A minibinder against the FAD assembly factor SdhE

A phenylalanine on a helix near the N-terminus was the most distinctive residue of this site on SdhE, an FAD assembly factor from Alphaproteobacteria. Its ring sat among lysines and an arginine, and the helix led into a loop carrying histidine, arginine and glycine. A helical minibinder of 66 residues was altered against this surface one swap at a time, each made on the best design so far. All structures and outcomes described here were computed, and none was measured.

Target sequence: MQDVEIYKKKLMFRAWHRGMKELDLLMGTFAQDELAGLEGDELAQFERLIDSEDNDLLNYFNGKQAVPSALAGTVFERIKAQVFTPDKYGKNL

Starting binder: SAEVREAFRRLFELVDVDQFVRYLKGKRREGASRAELIEEIRKMINYFELSEEEELIDFFMRLLAQ

A model of the two together, with the target as the first chain:
């Protein structure tokens, strides 16, 4: 992670291009709003969530499955708690 | 050529190719045309400032055909 700008650019792209509309909205919106300011442990938390399998991740956010401790934390809760407006539904990149 | 090899090296360094292919397949299942899928690939190429657009588009279109 020598170039944090490139690392975050890759995460932003992955956040918007998962292939499930609800996850794209959840992860992409958080990345658009917050990723630039993430550092250290919170940045690592976000990457672990991005690395997660899509169906598992969706089930964690919708409460159908308990989030594992490795993925739990402030970043998970902030993504889950997001308030969406109509203008966020069409954003990819 | 050396230019094409460098473009693919950067692609694999910057993009999770398997995840992006899954994204494209999802768009196809939702009814995206061939032209719309190519446009998604172009957007990715532009976002990462990749070169050799035609070769990269051909690569992804071949992966989608599998």

At the start, Glu13 and Leu14 on the binder's first helix met the target's Lys10. On its second helix, Gln19, Phe20 and Tyr23 covered the target from Phe13 to Gly19. On its third, Met44, Tyr47 and Phe48 gathered around the target's Phe13.

For the design with aspartate in place of the binder's Phe20, predicted affinity fell relative to the starting design. The phenylalanine had rested against the target's Phe13 and His17, whereas aspartate only grazed them. A short, charged side chain is a poor cover for these rings, which probably explained the decline. Phe20 stayed.

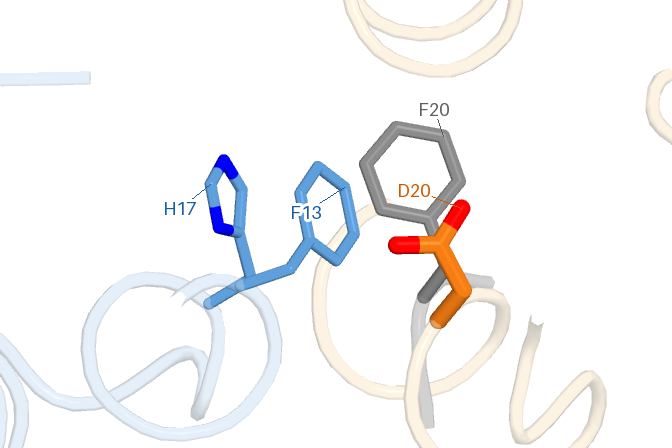
Aspartate in place of binder Phe20 near target Phe13 and His17, with the old side chain gray, the new one orange and target residues blue. Each close-up shows one of several predicted models, with close polar atoms joined by dashes; some don't hold up in repeat predictions, and the text doesn't count them.

With glutamate in place of the binder's Gln19, predicted binding improved. Glutamine had lain along the target's Arg14 and hydrogen-bonded to both its side chain and its backbone. Glutamate, almost the same shape, still lay there but formed a salt bridge instead. Pairing opposite charges apparently outweighed the lost backbone bond, and this became the best design so far.

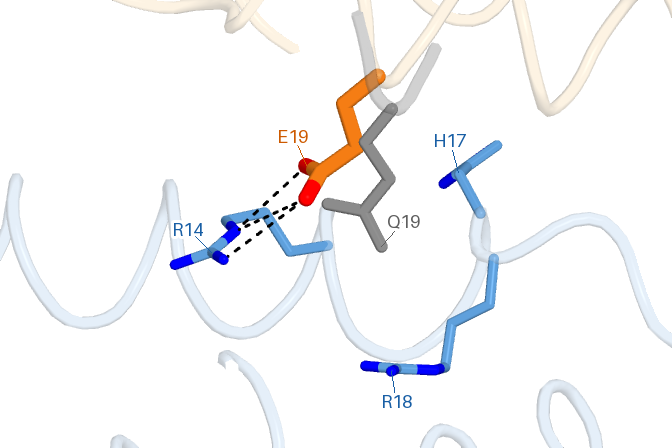
Glutamate in place of binder Gln19, with target Arg14, His17 and Arg18.

With proline in place of the binder's Glu13, modelled binding came out about equal to the best design so far. This first-helix position hydrogen-bonded to the target's Lys10 through its backbone, and proline preserved that bond, so the side chain seemed to matter little. Elsewhere, the binder's Tyr47 lost contact with the target's Leu93. The swap was not adopted.

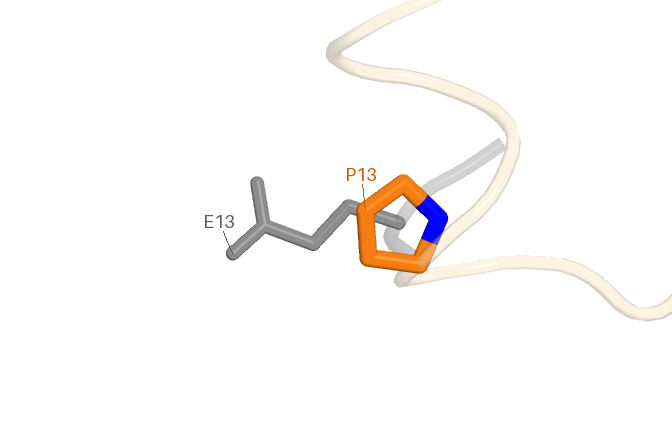
Proline in place of binder Glu13, with no target residue near enough to draw.

For the design with leucine in place of the binder's Tyr23, computed affinity dropped sharply. The tyrosine had lain against His17 and Gly19 in the target's loop, and the leucine version could not be placed on the target with confidence. Leucine is hydrophobic but shorter and branched, so the result suggested that nonpolar character alone was insufficient here. Tyrosine was retained.

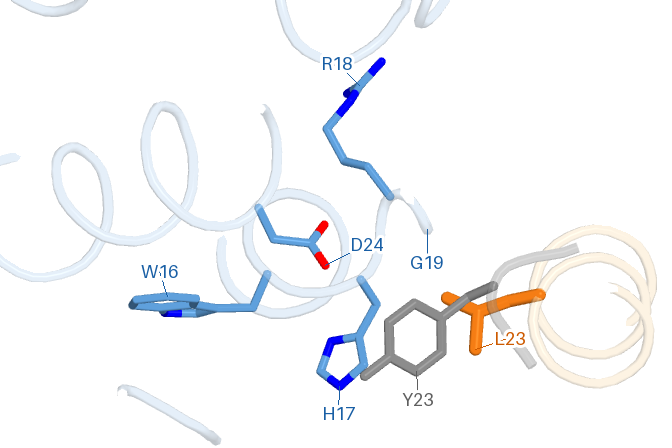
Leucine in place of binder Tyr23, beside target Trp16 through Gly19 and Asp24.

With threonine in place of the binder's Gly26, predicted binding held steady. Glycine, a helical turn beyond Tyr23, had only brushed the target's Gly19, and threonine made fuller contact with it. There was evidently room for a side chain, but this small added contact brought no clear benefit, and the swap was left out.

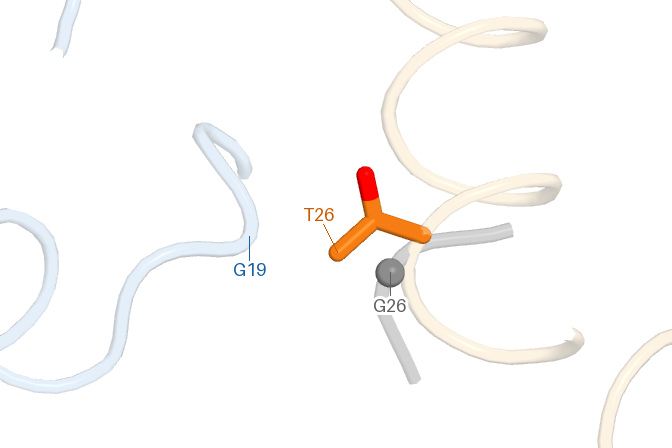
Threonine in place of binder Gly26, next to target Gly19.

With glutamate in place of the binder's Phe48, modelled binding came out far weaker than for the best design so far. This third-helix ring had nestled against the target's Lys9, Lys10 and Phe13, and no reliable arrangement of the complex emerged with glutamate. Nearby lysines might seem to invite an acid, but their long hydrocarbon stems can also serve as a nonpolar surface, and that was probably their role here. Phe48 remained.

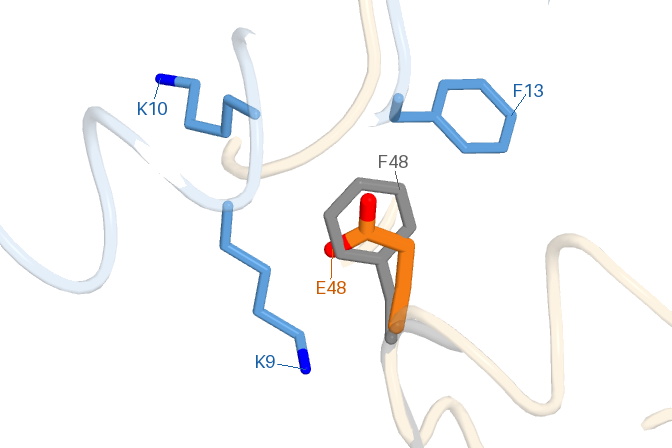
Glutamate in place of binder Phe48, overlaid on the earlier design's pose, with target Lys9, Lys10 and Phe13.

For the design with proline in place of the binder's Asp18, predicted affinity fell. Neither residue made lasting contact with the target, so the contacts did not explain the result. Proline may have disturbed the second helix immediately before Glu19 and Phe20. The swap was discarded.

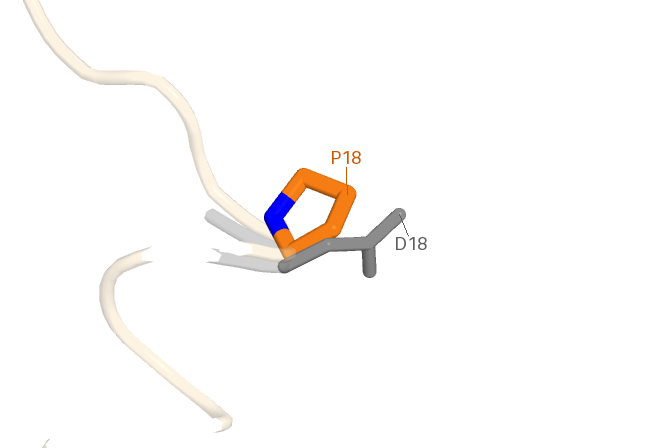
Proline in place of binder Asp18, with no target residue within drawing range.

With leucine in place of the binder's Phe48, computed binding weakened greatly. The ring's contacts with the target's Lys9, Lys10 and Phe13 gave way to a complex whose geometry was uncertain. Because leucine is uncharged and hydrophobic, charge could not be the whole problem at this position, and the size or flatness of the ring likely mattered. Phenylalanine was kept.

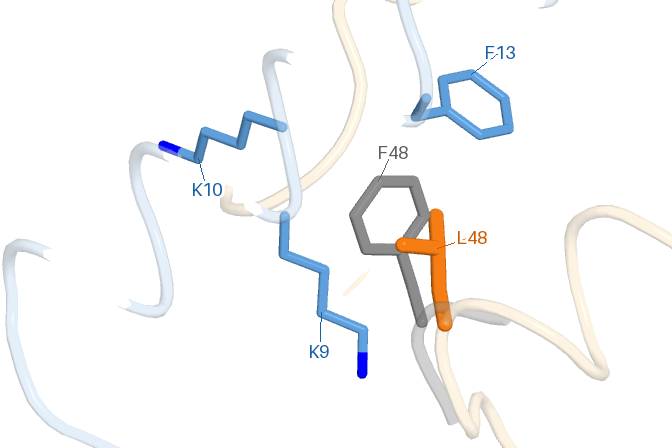
Leucine in place of binder Phe48, facing target Lys9, Lys10 and Phe13.

With glutamine in place of the binder's Tyr23, predicted binding came out much weaker than for the best design so far. The model no longer settled on a trustworthy position for the binder. Glutamine can hydrogen-bond, as tyrosine can, but it lacks the broad face that had covered the target's His17 and Gly19. The swap was set aside.

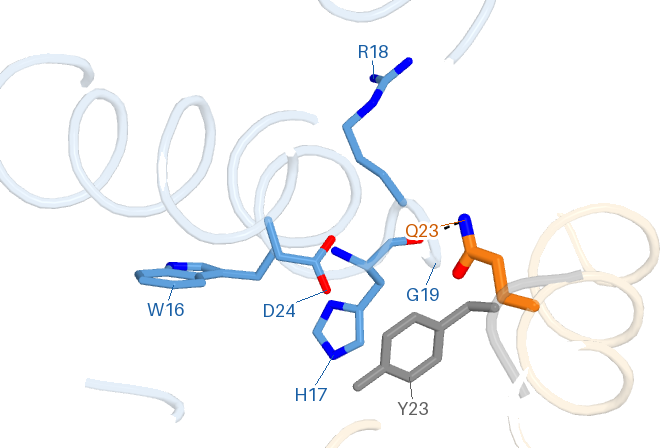
Glutamine in place of binder Tyr23, with target Trp16 through Gly19 and Asp24.

For the design with aspartate in place of the binder's Tyr23, modelled affinity fell steeply. Aspartate still touched the target's His17 and Gly19, and it added contact with Arg18 and a hydrogen bond to the Gly19 backbone. It also brought a negative charge close to the target's Asp24. Repulsion may have contributed, but neutral replacements had fared badly too, so the missing ring was the likelier common cause. Tyr23 stayed.

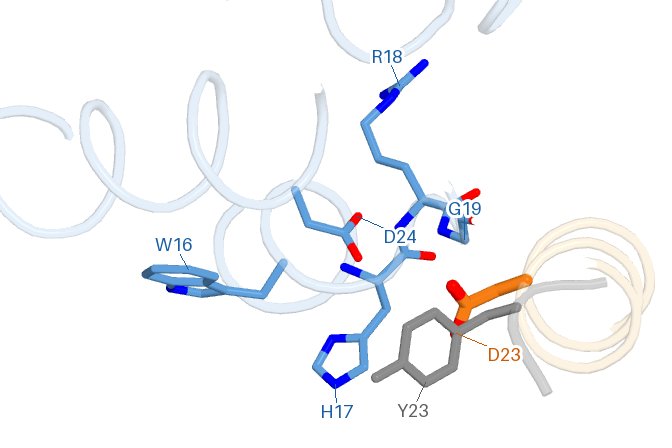
Aspartate in place of binder Tyr23, near target Trp16 through Gly19 and Asp24.

With valine in place of the binder's Tyr23, predicted binding weakened severely, and the swap was dropped. The binder's placement was again in doubt. Valine is small and branches close to the backbone, so it probably could not span the target's His17 and Gly19 as tyrosine had.

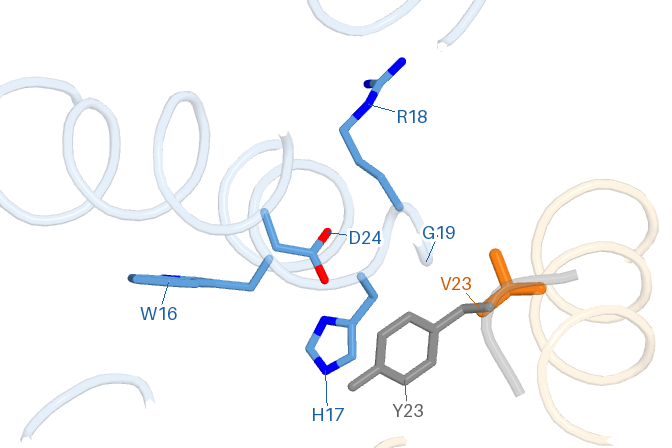
Valine in place of binder Tyr23, alongside target Trp16 through Gly19 and Asp24.

With tyrosine in place of the binder's Met44, computed binding came out far below that of the best design so far. Methionine had reached from the third helix to the target's Phe13, and the tyrosine version yielded no dependable model of the complex. A rigid, bulky ring may not have fitted where a flexible chain had, among the binder's other rings around Phe13. Met44 was retained.

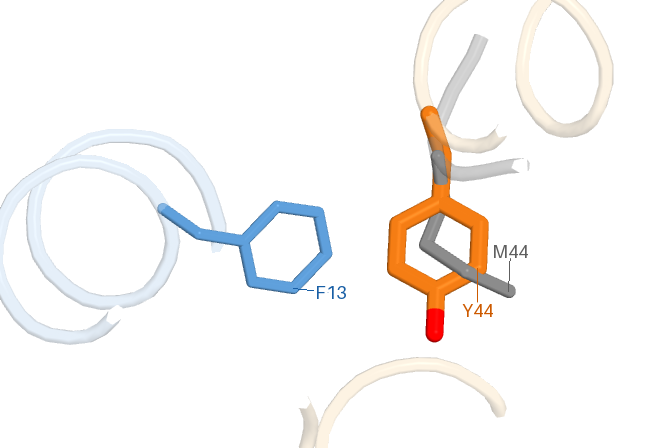
Tyrosine in place of binder Met44, next to target Phe13.

For the design with methionine in place of the binder's Phe48, predicted affinity declined heavily. Methionine maintained contact with the target's Lys9 and Phe13 but lost Lys10. Together with glutamate and leucine, it suggested that this spot needed a broad ring able to meet all of these residues at once. The swap was not taken up.

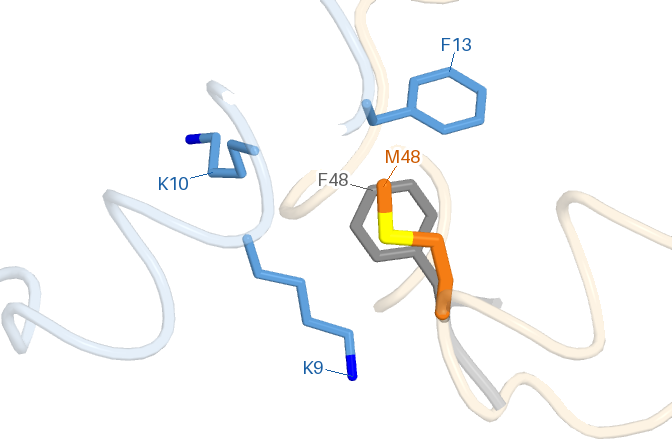
Methionine in place of binder Phe48, with target Lys9, Lys10 and Phe13.

With arginine in place of the binder's Gly26, modelled binding improved. Where glycine had hardly reached the target's Gly19, arginine stretched along Gly19, Met20 and Lys21. It hydrogen-bonded to the backbones of the target's Arg18 and Met20 and formed a salt bridge with Asp24. The binder's Tyr23 lost its contact with Gly19, but the long reach and positive tip of arginine, both absent from threonine, seemed to more than compensate. This became the best design so far, carrying Glu19 and Arg26.

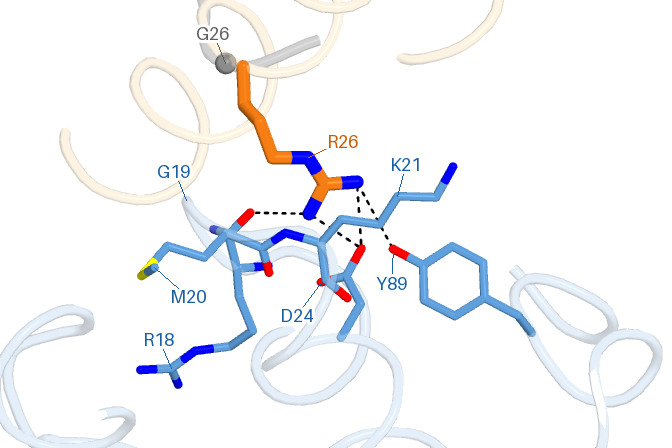
Arginine in place of binder Gly26, with target Arg18 through Lys21, Asp24 and Tyr89.

With histidine in place of the binder's Tyr47, predicted binding came out weaker than for the best design so far. Histidine reproduced the tyrosine's backbone-mediated hydrogen bonds with the target's Lys9 and its contacts with Lys9 and Phe13. The contacts therefore gave no explanation, although a smaller, more polar ring might have covered that surface less well. Tyr47 remained.

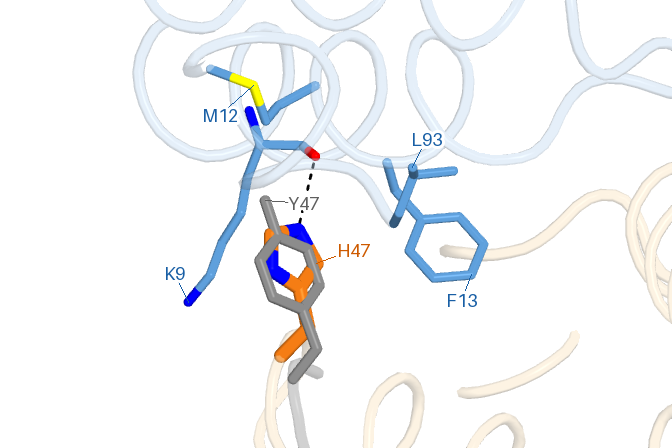
Histidine in place of binder Tyr47, among target Lys9, Met12, Phe13 and Leu93.

For the design with glutamine in place of the binder's Arg26, computed affinity fell. Glutamine touched only the target's Gly19, giving up the backbone hydrogen bonds, the contacts with Met20 and Lys21, and the salt bridge to Asp24. The binder's Tyr23 regained Gly19, but that did not make up the difference. This supported the idea that length and positive charge were useful here, without separating the two. Arg26 was kept.

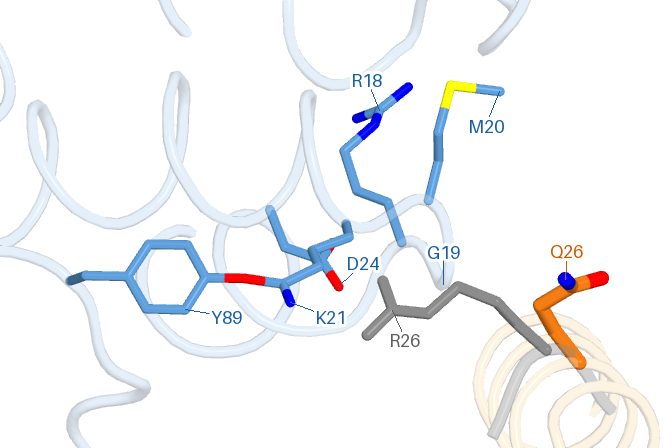
Glutamine in place of binder Arg26, with target Arg18 through Lys21, Asp24 and Tyr89.

With serine in place of the binder's Arg29, predicted binding was essentially unchanged. This arginine, further along the second helix, had only skimmed the target's Gly19, and serine made no persistent contact. The position appeared to lie at the fringe of the interface, and the swap was not carried forward.

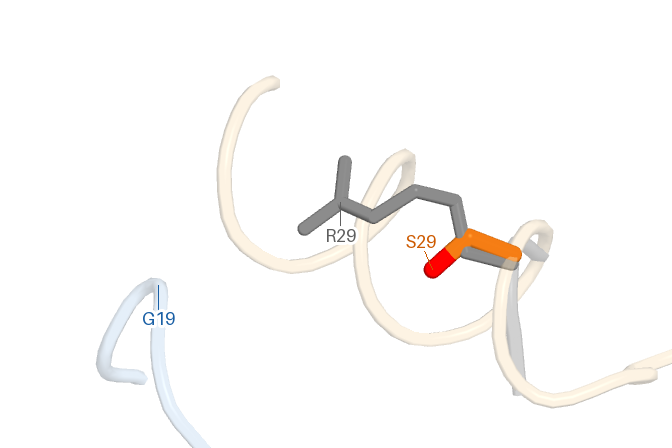
Serine in place of binder Arg29, near target Gly19.

With phenylalanine in place of the binder's Tyr23, modelled binding came out about level with the best design so far. Tyrosine by now leaned only on the target's His17, and phenylalanine kept that contact while also touching Arg18. The hydroxyl thus seemed dispensable as long as the ring remained. With no clear gain, tyrosine stayed.

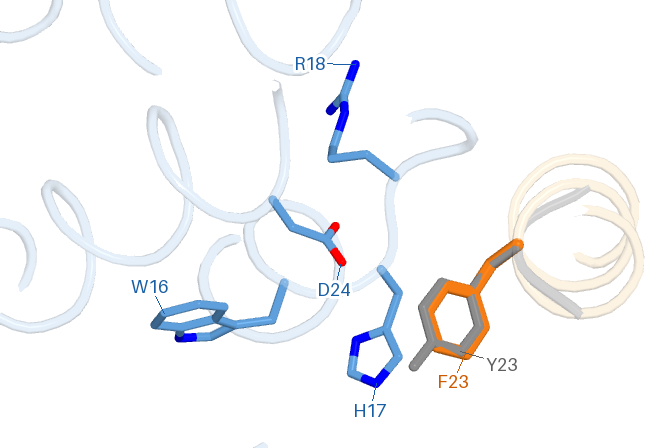
Phenylalanine in place of binder Tyr23, with target Trp16, His17, Arg18 and Asp24.

For the design with glutamine in place of the binder's Tyr23, this time alongside Arg26, predicted affinity fell a long way. Glutamine touched the target's His17 and Arg18, much as phenylalanine had, but the binder's Arg26 lost its hydrogen bond to the Arg18 backbone. Reaching the same neighbours was apparently no substitute for an aromatic face, even with arginine holding the loop. The swap was rejected.

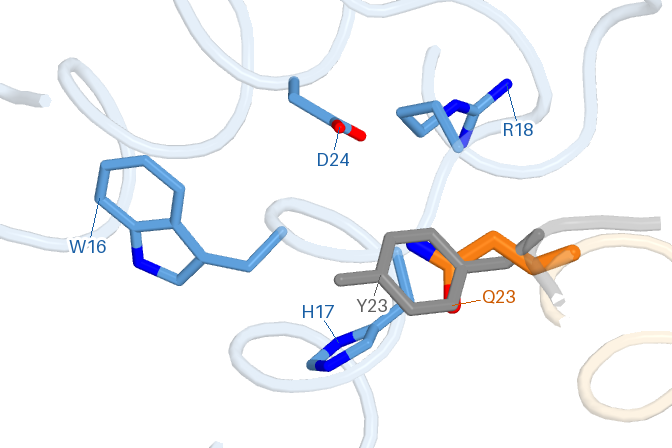
Glutamine in place of binder Tyr23, beside target Trp16, His17, Arg18 and Asp24.

The best design overall carried glutamate in place of Gln19 and arginine in place of Gly26. Its predicted binding was far stronger than that of the starting design, and its interface was modelled with confidence.

Final binder: SAEVREAFRRLFELVDVDEFVRYLKRKRREGASRAELIEEIRKMINYFELSEEEELIDFFMRLLAQ

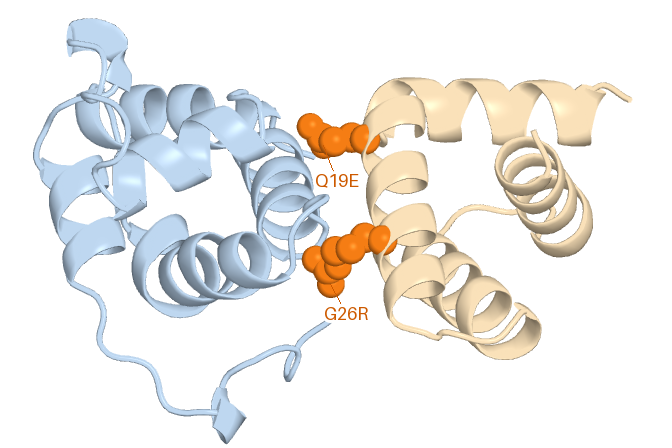
The final complex, with the target pale blue, the binder pale orange and the side chains that differ from the start as orange spheres.

The predictions favored a nonpolar, largely aromatic cover over the target's Phe13, His17 and the stems of Lys9 and Lys10. On the binder, this meant phenylalanine at positions 20 and 48, tyrosine at 47, methionine rather than tyrosine at 44, and either tyrosine or phenylalanine at 23. Beside that cover, they favored matched charges: glutamate at binder position 19 for the target's Arg14, and arginine at 26 for the target's loop backbone and Asp24. Binder positions 13 and 29 tolerated the swaps tried.

The predictions weighed most heavily against removing the ring at binder position 23 or 48, even for another hydrophobic side chain, and against tyrosine at 44. They also disfavored aspartate at 20, histidine at 47, glutamine at 26 and proline at 18. The site was rich in positive charge, yet among the acids introduced, only the one that paired with the target's Arg14 without displacing a ring was predicted to help.